The target is the Beta/gamma crystallin 'Greek key' domain-containing protein from Clupeocephala.

Target sequence: MFATTSLQKPFFISLFPLLILLQASGDPYKIQLYVKGDFAGRVFEATDDCPSVLENFHWREVHSCRVLGGWWVFYEHPNYKGRQYVLEKGEYRKPVDWGAVCPTVQSFRRLTE

Starting minibinder sequence: DAYFEMQIAVQVIEKLVRGSSRRFKRRVRGLLRKFRGYARRFRRAMDAGDYALAQKNFDKALGVLEYMIKLIRADRAARAAAQ

Predicted complex (target, then binder):
């Protein structure tokens, strides 16, 4: 593959290795976000990227979540900035289950091309 | 930003091997050290404007990643067959 001659930037960073990993799932992208731990309280469902959790859901924190399909990335700041945490399909009863010390999530997006 | 995407790849690899044997995890950890080394060299080359060197280190990082994925897929298939 000739990575430097595309119509894009000179460096090729491919989602190809990540797409191989995602093919093991096969499910459409879907995530459910909960305001309290252990899937309690209000839930918000997303199937697409969210650059601002505050603007869309009026929260800055996610205390539990269910990833129903696809791989997702949580970010501590809006616009996909700050610490980032990768989530595979599964259940996350508290922030430590996705590797975070605090529940701050201000943006999130699908791990896709 | 390619460097941040390389960090995402590290997290994906770490999650995929959580159920693997201690010996296999050790092997992947060694490969992750190589991958991180190439990622840092990529970042430094980009900061220095040396895009040929950056491309070289990107290609090396990608090669390590592809190899890790092949090993992990084989490991997961072997573990599934043993269940």
């Amino acid at each position: 593959m000739f990575a430097t001659t595309s119509l894009q930037k000179p460096f090729f960073i491919s989602l190809f290795p990540l797409l191989i990993l995602l093919q093991a799932s096969g499910d459409p992208y879907k995530i459910q976000l909960y305001v309290k731990g252990d899937f309690a309280g209000r839930v918000f469902e997303a199937t697409d990227d969210c650059p601002s959790v505050l603007e869309n859901f009026h929260w800055r924190e996610v205390h539990s979540c269910r990833v129903l399909g696809g791989w997702w990335v949580f970010y501590e700041h809006p616009n996909y900035k700050g610490r980032q945490y990768v989530l595979e399909k599964g259940e996350y009863r508290k922030p430590v289950d996705w590797g975070a010390v605090c529940p701050t999530v201000q943006s999130f997006r699908r791990l896709t091309e | 930003d390619a460097y941040f995407e390389m960090q995402i790849a590290v997290q994906v690899i770490e999650k995929l091997v959580r159920g693997s044997s201690r010996r296999f995890k050790r092997r992947v950890r060694g490969l992750l050290r190589k991958f991180r080394g190439y990622a840092r060299r990529f970042r430094r080359a980009m900061d220095a404007g040396d895009y040929a060197l950056a491309q070289k280190n990107f290609d090396k990082a990608l090669g390590v990643l592809e190899y890790m994925i092949k090993l992990i897929r084989a490991d997961r298939a072997a573990r599934a067959a043993a269940q």

All structures and binding outcomes here are computed predictions, not experimental measurements.

## Mutant 1: Gln11

The starting binder, our first reference, receives tyrosine in place of Gln11, a helix 1 residue that hydrogen-bonds to the backbone of target Gln84 and Val86. The mutant is far inferior by the score. It has no reliable modelled pose; probably the bulky ring cannot reproduce glutamine's bonds to the target strand.

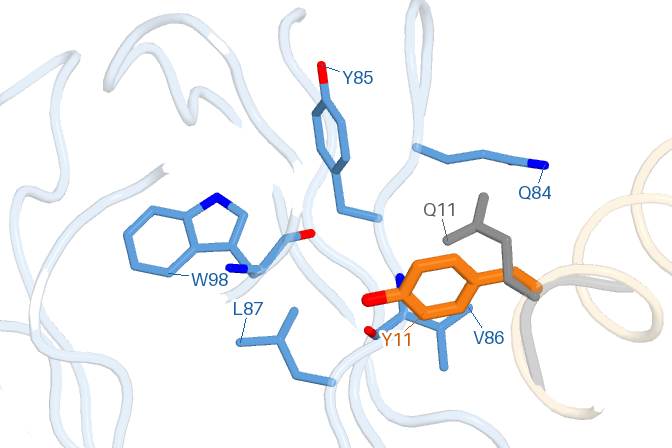
Tyrosine (orange) in place of Gln11 (gray), overlaid on the reference pose, with target residues including Gln84 and Val86 in blue. Each close-up shows one of several predicted models, with close polar atoms joined by dashes; the discussion ignores those that don't recur across predictions.

## Mutant 2: Glu5 and Gln11

The binder takes phenylalanine in place of Glu5, which grazes target Ile13, and leucine in place of the strand-binding Gln11. Predicted binding is far weaker, and the binder's placement is uncertain. Leucine's inability to form side-chain hydrogen bonds is a plausible cause, but either substitution could be responsible.

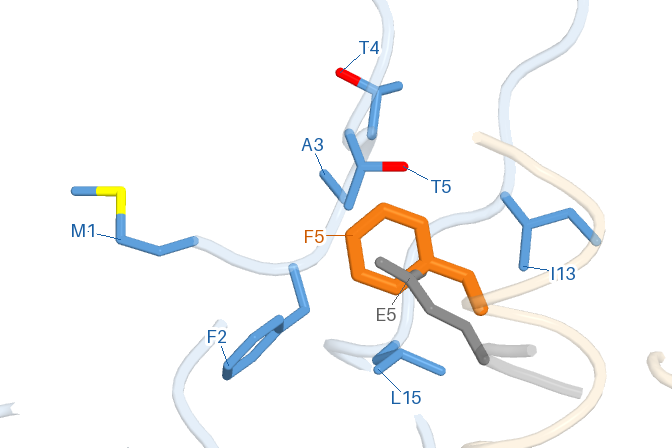
Phenylalanine in place of Glu5, with target residues including Ile13 and Leu15.

## Mutant 3: Leu16

Phenylalanine goes in place of binder Leu16, which rests against target Trp71. By the score, little changes, and the reference stays. The ring keeps Trp71 and adds target Leu22, but the extra hydrophobic bulk seems to bring no net benefit.

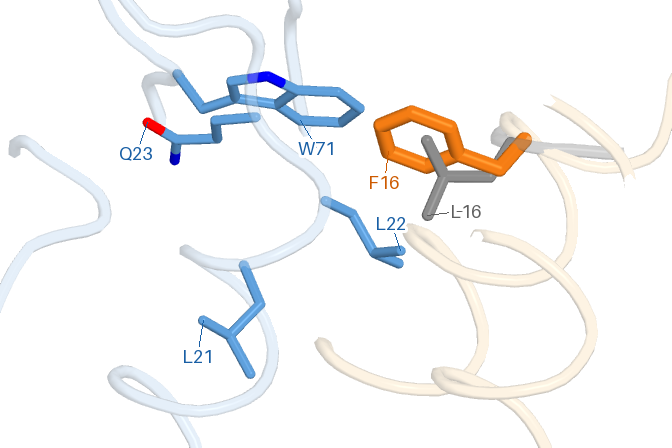
Phenylalanine in place of Leu16, with target Leu22 and Trp71.

## Mutant 4: Phe58 and Leu62

Binder helix 3 gets tyrosine in place of Phe58, which touches target Phe12 and Ile13, and arginine in place of Leu62, which has no consistent partner. This mutant is far superior by the score and becomes the reference.

Tyr58 lies against target Phe12 and Leu15 and hydrogen-bonds to the Ile13 backbone, while Arg62 meets target Leu15 and Leu18. Binder Tyr51, Leu65 and Ile72 also gain contacts, suggesting that the pair seats helix 3 more fully.

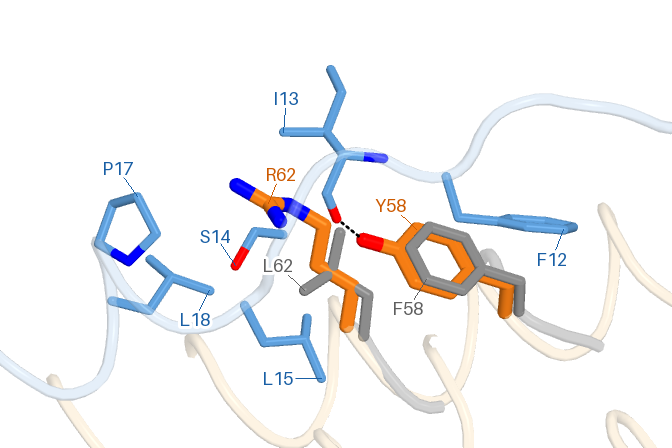
Tyrosine in place of Phe58 and arginine in place of Leu62, with target Phe12, Ile13, Leu15 and Leu18.

## Mutant 5: Tyr58

Phenylalanine returns in place of binder Tyr58, the hydrogen-bond partner of target Ile13. The mutant is predicted to bind far more weakly. The ring still touches target Phe12, Ile13 and Leu15, but the backbone bond is gone. Since only a hydroxyl is removed, that bond probably explains much of tyrosine's value.

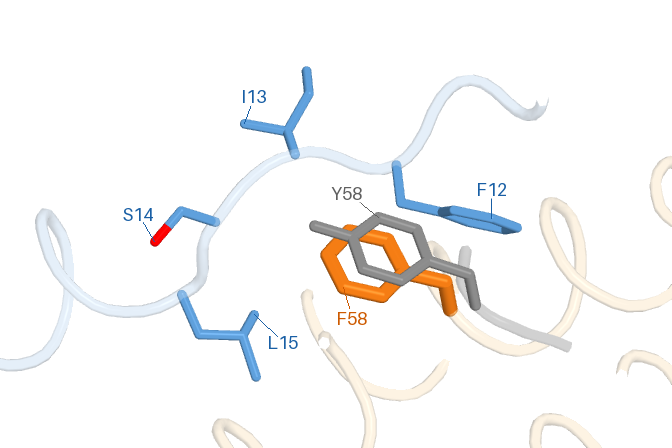
Phenylalanine in place of Tyr58, with target Phe12 through Leu15.

## Mutant 6: Ile8

The substitution is glutamine in place of binder Ile8, which nestles among target Phe16, Val73, Gln84 and Val86. By the score, the result is far inferior. No dependable pose emerges, likely because a polar amide suits this largely hydrophobic patch poorly.

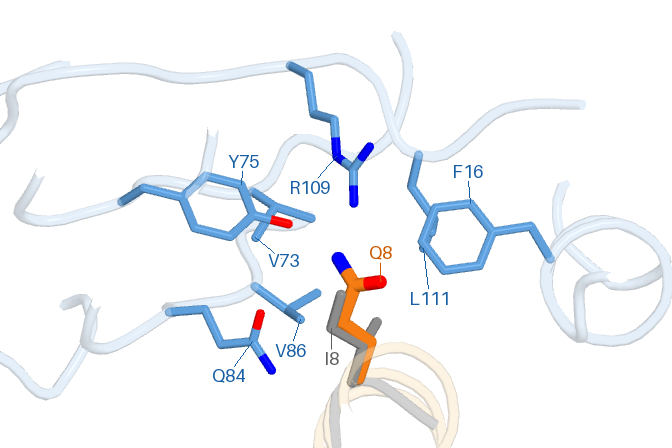
Glutamine in place of Ile8, overlaid on the reference pose, with target Phe16, Val73, Gln84 and Val86.

## Mutant 7: Ile69

Binder helix 3 carries valine in place of Ile69, which touches target Leu22. Predicted binding is about the same, and isoleucine stays. Valine meets target Leu18, Leu21 and Leu22, so a smaller branched side chain appears sufficient, although binder Arg18 loses its salt bridge to target Glu88.

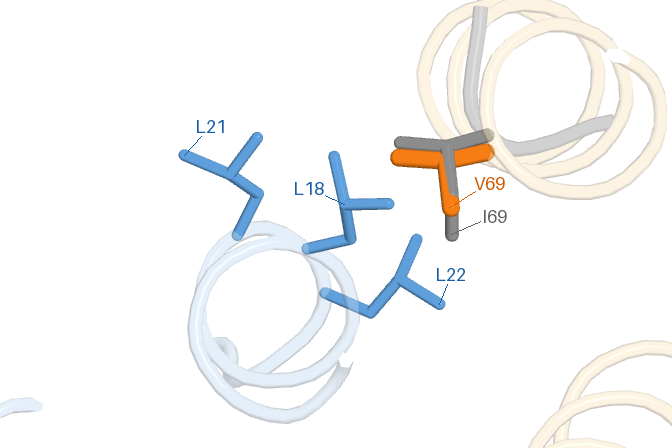
Valine in place of Ile69, with target Leu18, Leu21 and Leu22.

## Mutant 8: Phe4

Glutamine goes in place of binder Phe4, whose backbone hydrogen-bonds to target Gln84. The mutant is predicted to bind more tightly and becomes the reference. Gln4 hydrogen-bonds to target Tyr75, Arg109 and the Tyr80 backbone, and binder Gln7 gains a bond to target Gln84. An amide, both donor and acceptor, probably suits these polar groups better than a phenyl ring.

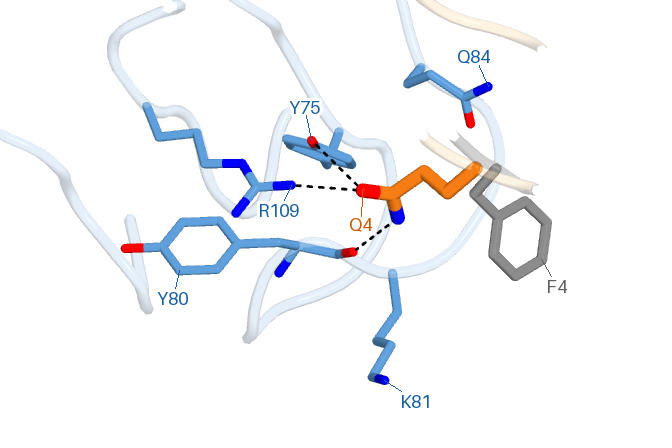
Glutamine in place of Phe4, with target Tyr75, Tyr80, Gln84 and Arg109.

## Mutant 9: Gln55

This mutant has histidine in place of binder Gln55, which leans on target Phe12. It is roughly level by the score and is not kept. Histidine retains Phe12 and adds target Pro10, perhaps offset by binder Tyr51 losing target Gln8.

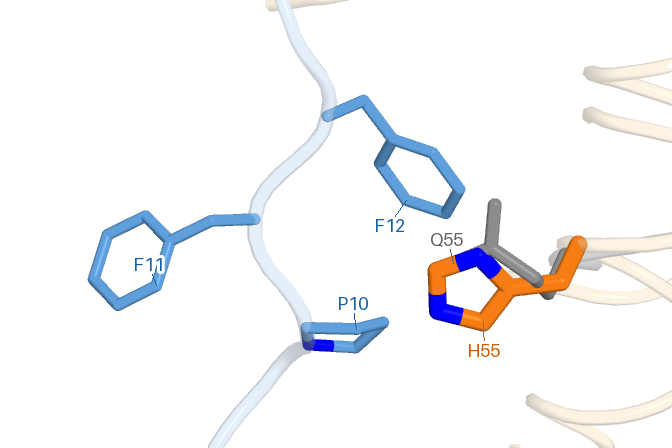
Histidine in place of Gln55, with target Pro10, Phe11 and Phe12.

## Mutant 10: Phe42 and Arg62

The binder takes tyrosine in place of Phe42, a helix 2 contact of target Phe12, and valine in place of Arg62, which lies along target Leu15 and Leu18. Predicted binding weakens. Tyr42 keeps its contact, whereas Val62 hardly reaches the leucines. Losing arginine's long aliphatic stem is the likelier cause, though neither substitution is tested alone.

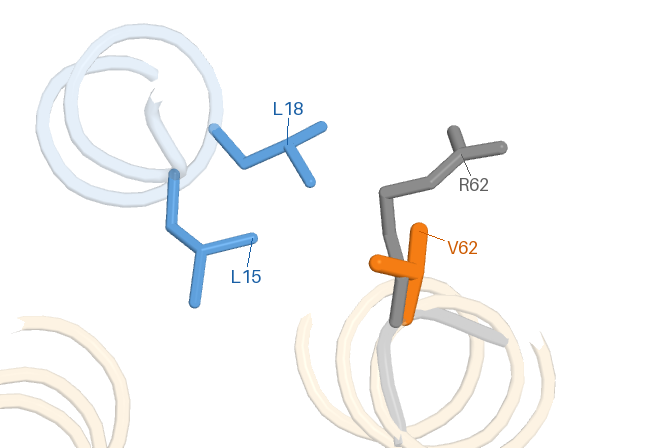
Valine in place of Arg62, with target Leu15 and Leu18.

## Mutant 11: Gln7

Glutamate stands in place of binder Gln7, which hydrogen-bonds to target Gln84. The two designs are comparable by the score, so the reference stays. Glutamate keeps the bond, suggesting that either side chain can supply an acceptor.

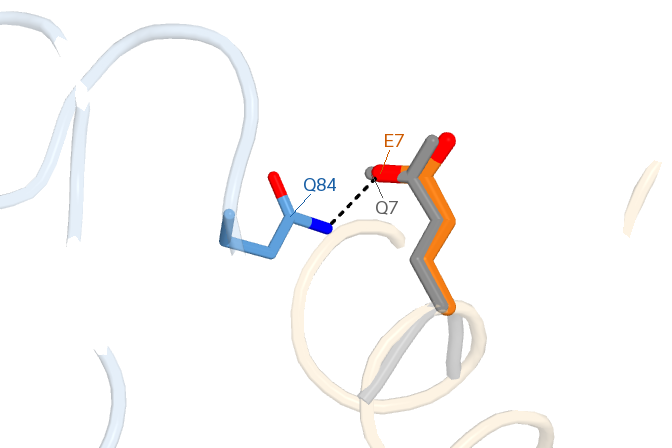
Glutamate in place of Gln7, with target Gln84.

## Mutant 12: Gln11

Tryptophan goes in place of binder Gln11, which bonds to the backbone of target Gln84 and Val86 and now also touches Tyr85. The mutant is predicted to bind far more weakly. Trp11 touches Val86 without either bond, and binder Gln4 and Gln7 lose their bonds to target Tyr75 and Gln84, respectively. The large ring appears to disturb the neighbouring polar network too.

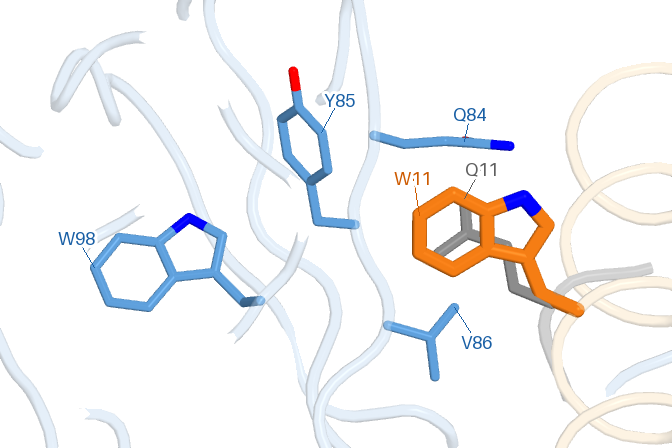
Tryptophan in place of Gln11, with target Gln84, Tyr85, Val86 and Trp98.

## Mutant 13: Tyr51

The binder has asparagine in place of Tyr51, which spans target Gln8, Lys9 and Pro10. Predicted binding is essentially unchanged, and tyrosine stays. Asparagine keeps only Pro10, while binder Gln55 gains a bond to the target Phe11 backbone. The ring's wider contacts seem dispensable or easily compensated.

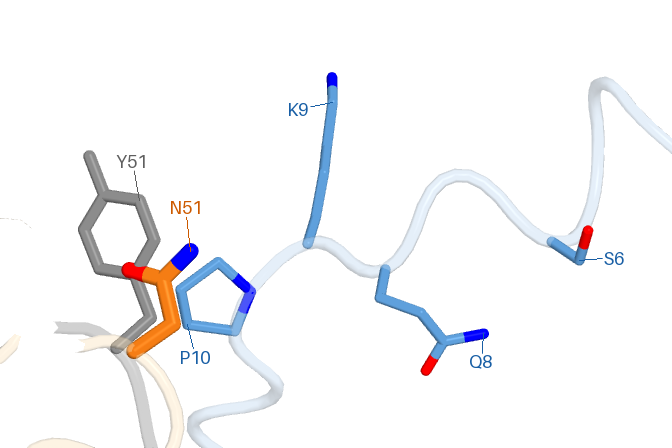
Asparagine in place of Tyr51, with target Gln8, Lys9 and Pro10.

## Mutant 14: Leu16

Serine goes in place of binder Leu16, now touching target Leu22 and Trp71. The mutant is superior by the score and becomes the reference. Serine only brushes those residues, but binder Val12 gains target Leu22, and binder Ile69 gains target Leu18 and Leu21. A small side chain may let the target helix settle against these neighbours; serine's own contacts do not explain the gain.

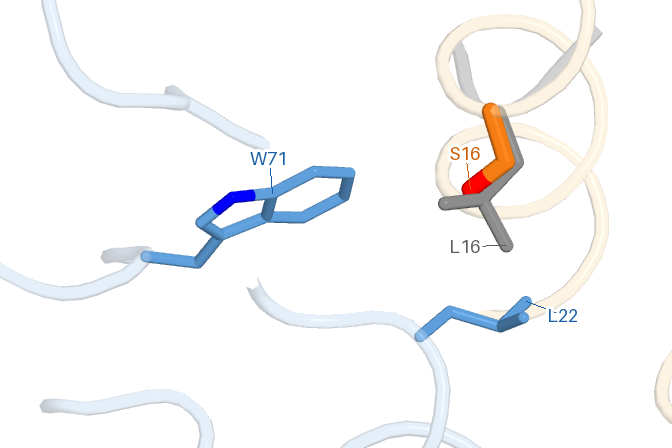
Serine in place of Leu16, with target Leu22 and Trp71.

## Mutant 15: Ala2 and Lys15

The binder carries valine in place of both Ala2, which touches target Phe12, and Lys15, which lies against target Trp71 and Val86 and bonds to the Val86 backbone. The pair is inferior by the score. Val2 keeps its contact; Val15 touches target Trp71 and Glu88 but loses Val86. That loss is a plausible cause, though not isolated.

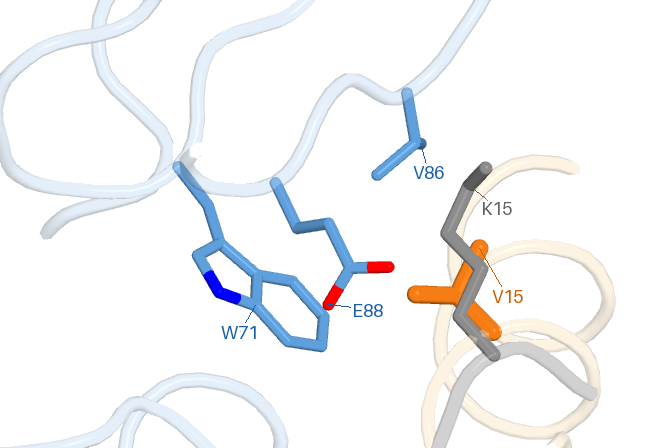
Valine in place of Lys15, with target Trp71, Val86 and Glu88.

## Mutant 16: Ala2 and Tyr51

Here the binder has threonine in place of Ala2, beside target Phe12, and histidine in place of Tyr51, against target Gln8 through Pro10. Predicted binding holds about steady, and neither is kept. Thr2 retains Phe12, His51 retains only Pro10, and binder Met46 and Arg73 gain contacts. Both substituted positions appear tolerant.

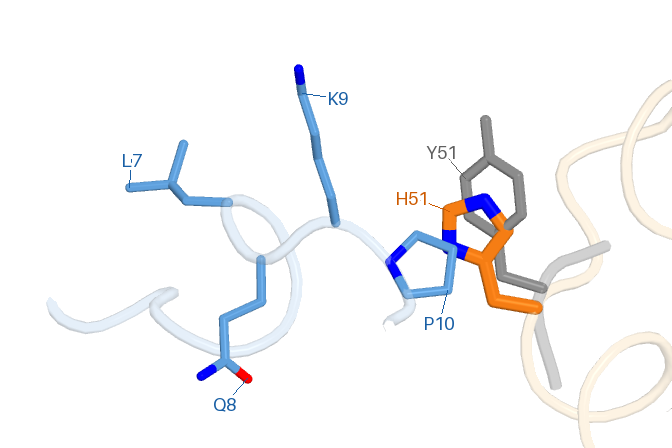
Histidine in place of Tyr51, with target Leu7 through Pro10.

## Mutant 17: Lys15 and Tyr58

The binder takes valine in place of Lys15 and leucine in place of Tyr58, which bond to the target backbone at Val86 and Ile13, respectively. The mutant is predicted to bind more weakly. Val15 again meets target Trp71 and Glu88, and Leu58 touches only target Phe12. Both backbone bonds vanish, and either loss could contribute.

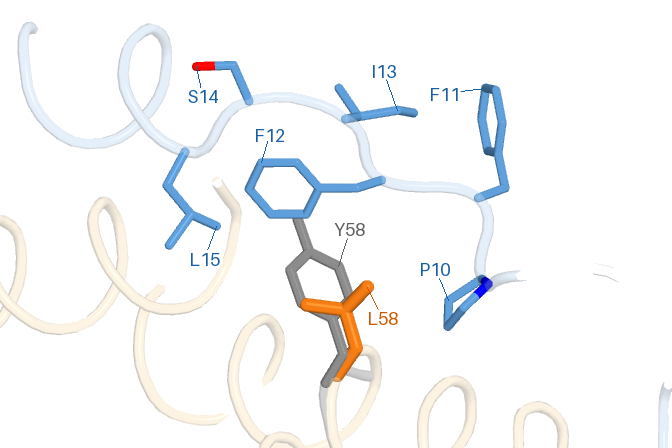
Leucine in place of Tyr58, with target Pro10 through Leu15.

## Mutant 18: Val12

Tyrosine goes in place of binder Val12, which sits among target Leu19, Leu22, Trp71 and Val86. By the score, this mutant is inferior. Tyr12 reaches target Gln23 and Leu111 and bonds to the Leu19 backbone, but leaves Val86, and binder Lys15 loses its bond there. The ring may push helix 1 away from the target strand.

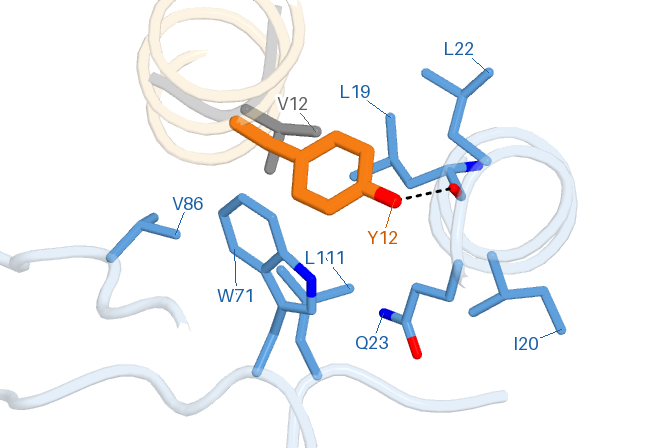
Tyrosine in place of Val12, with target Leu19, Leu22, Trp71 and Val86.

## Overall result

The best design is mutant 14, far superior to the start by the score. It carries glutamine in place of Phe4, serine in place of Leu16, tyrosine in place of Phe58 and arginine in place of Leu62.

Final sequence: DAYQEMQIAVQVIEKSVRGSSRRFKRRVRGLLRKFRGYARRFRRAMDAGDYALAQKNYDKARGVLEYMIKLIRADRAARAAAQ

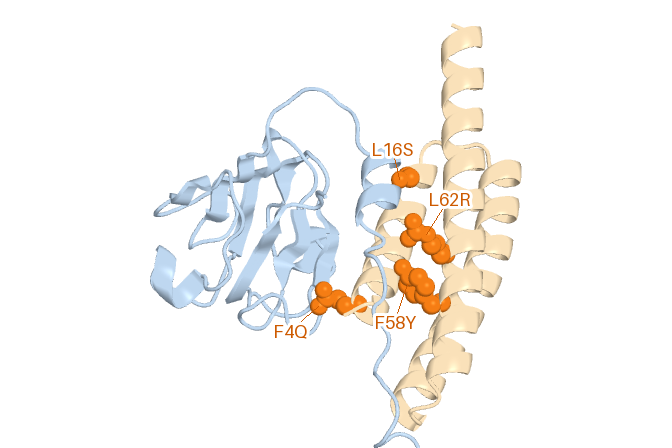
The final complex, with the target pale blue, the binder pale orange and side chains that differ from the start as orange spheres.

## What the target wants

On binder helix 1, the predictions favor hydrogen-bonding side chains around a compact hydrophobic centre. Gln4 engages target Tyr75, Tyr80 and Arg109, while Gln11 and Lys15 hold the backbone of the target's Gln84 to Val86 strand. Binder Ile8 and Val12 supply the nonpolar packing, and small, polar serine is preferred at position 16.

On helix 3, they favor Tyr58, whose ring lies against target Phe12 and Leu15 while its hydroxyl reaches the Ile13 backbone. A long side chain at binder position 62 probably helps cover target Leu15 and Leu18. Binder positions 7, 51, 55 and 69 tolerate the substitutions tried.

The predictions disfavor aromatic or hydrophobic replacements for binder Gln11, a polar residue at 8, a bulky ring at 12 and loss of the hydroxyl at 58. Valine at 15 or 62 also looks unfavorable, although that evidence comes only from paired substitutions.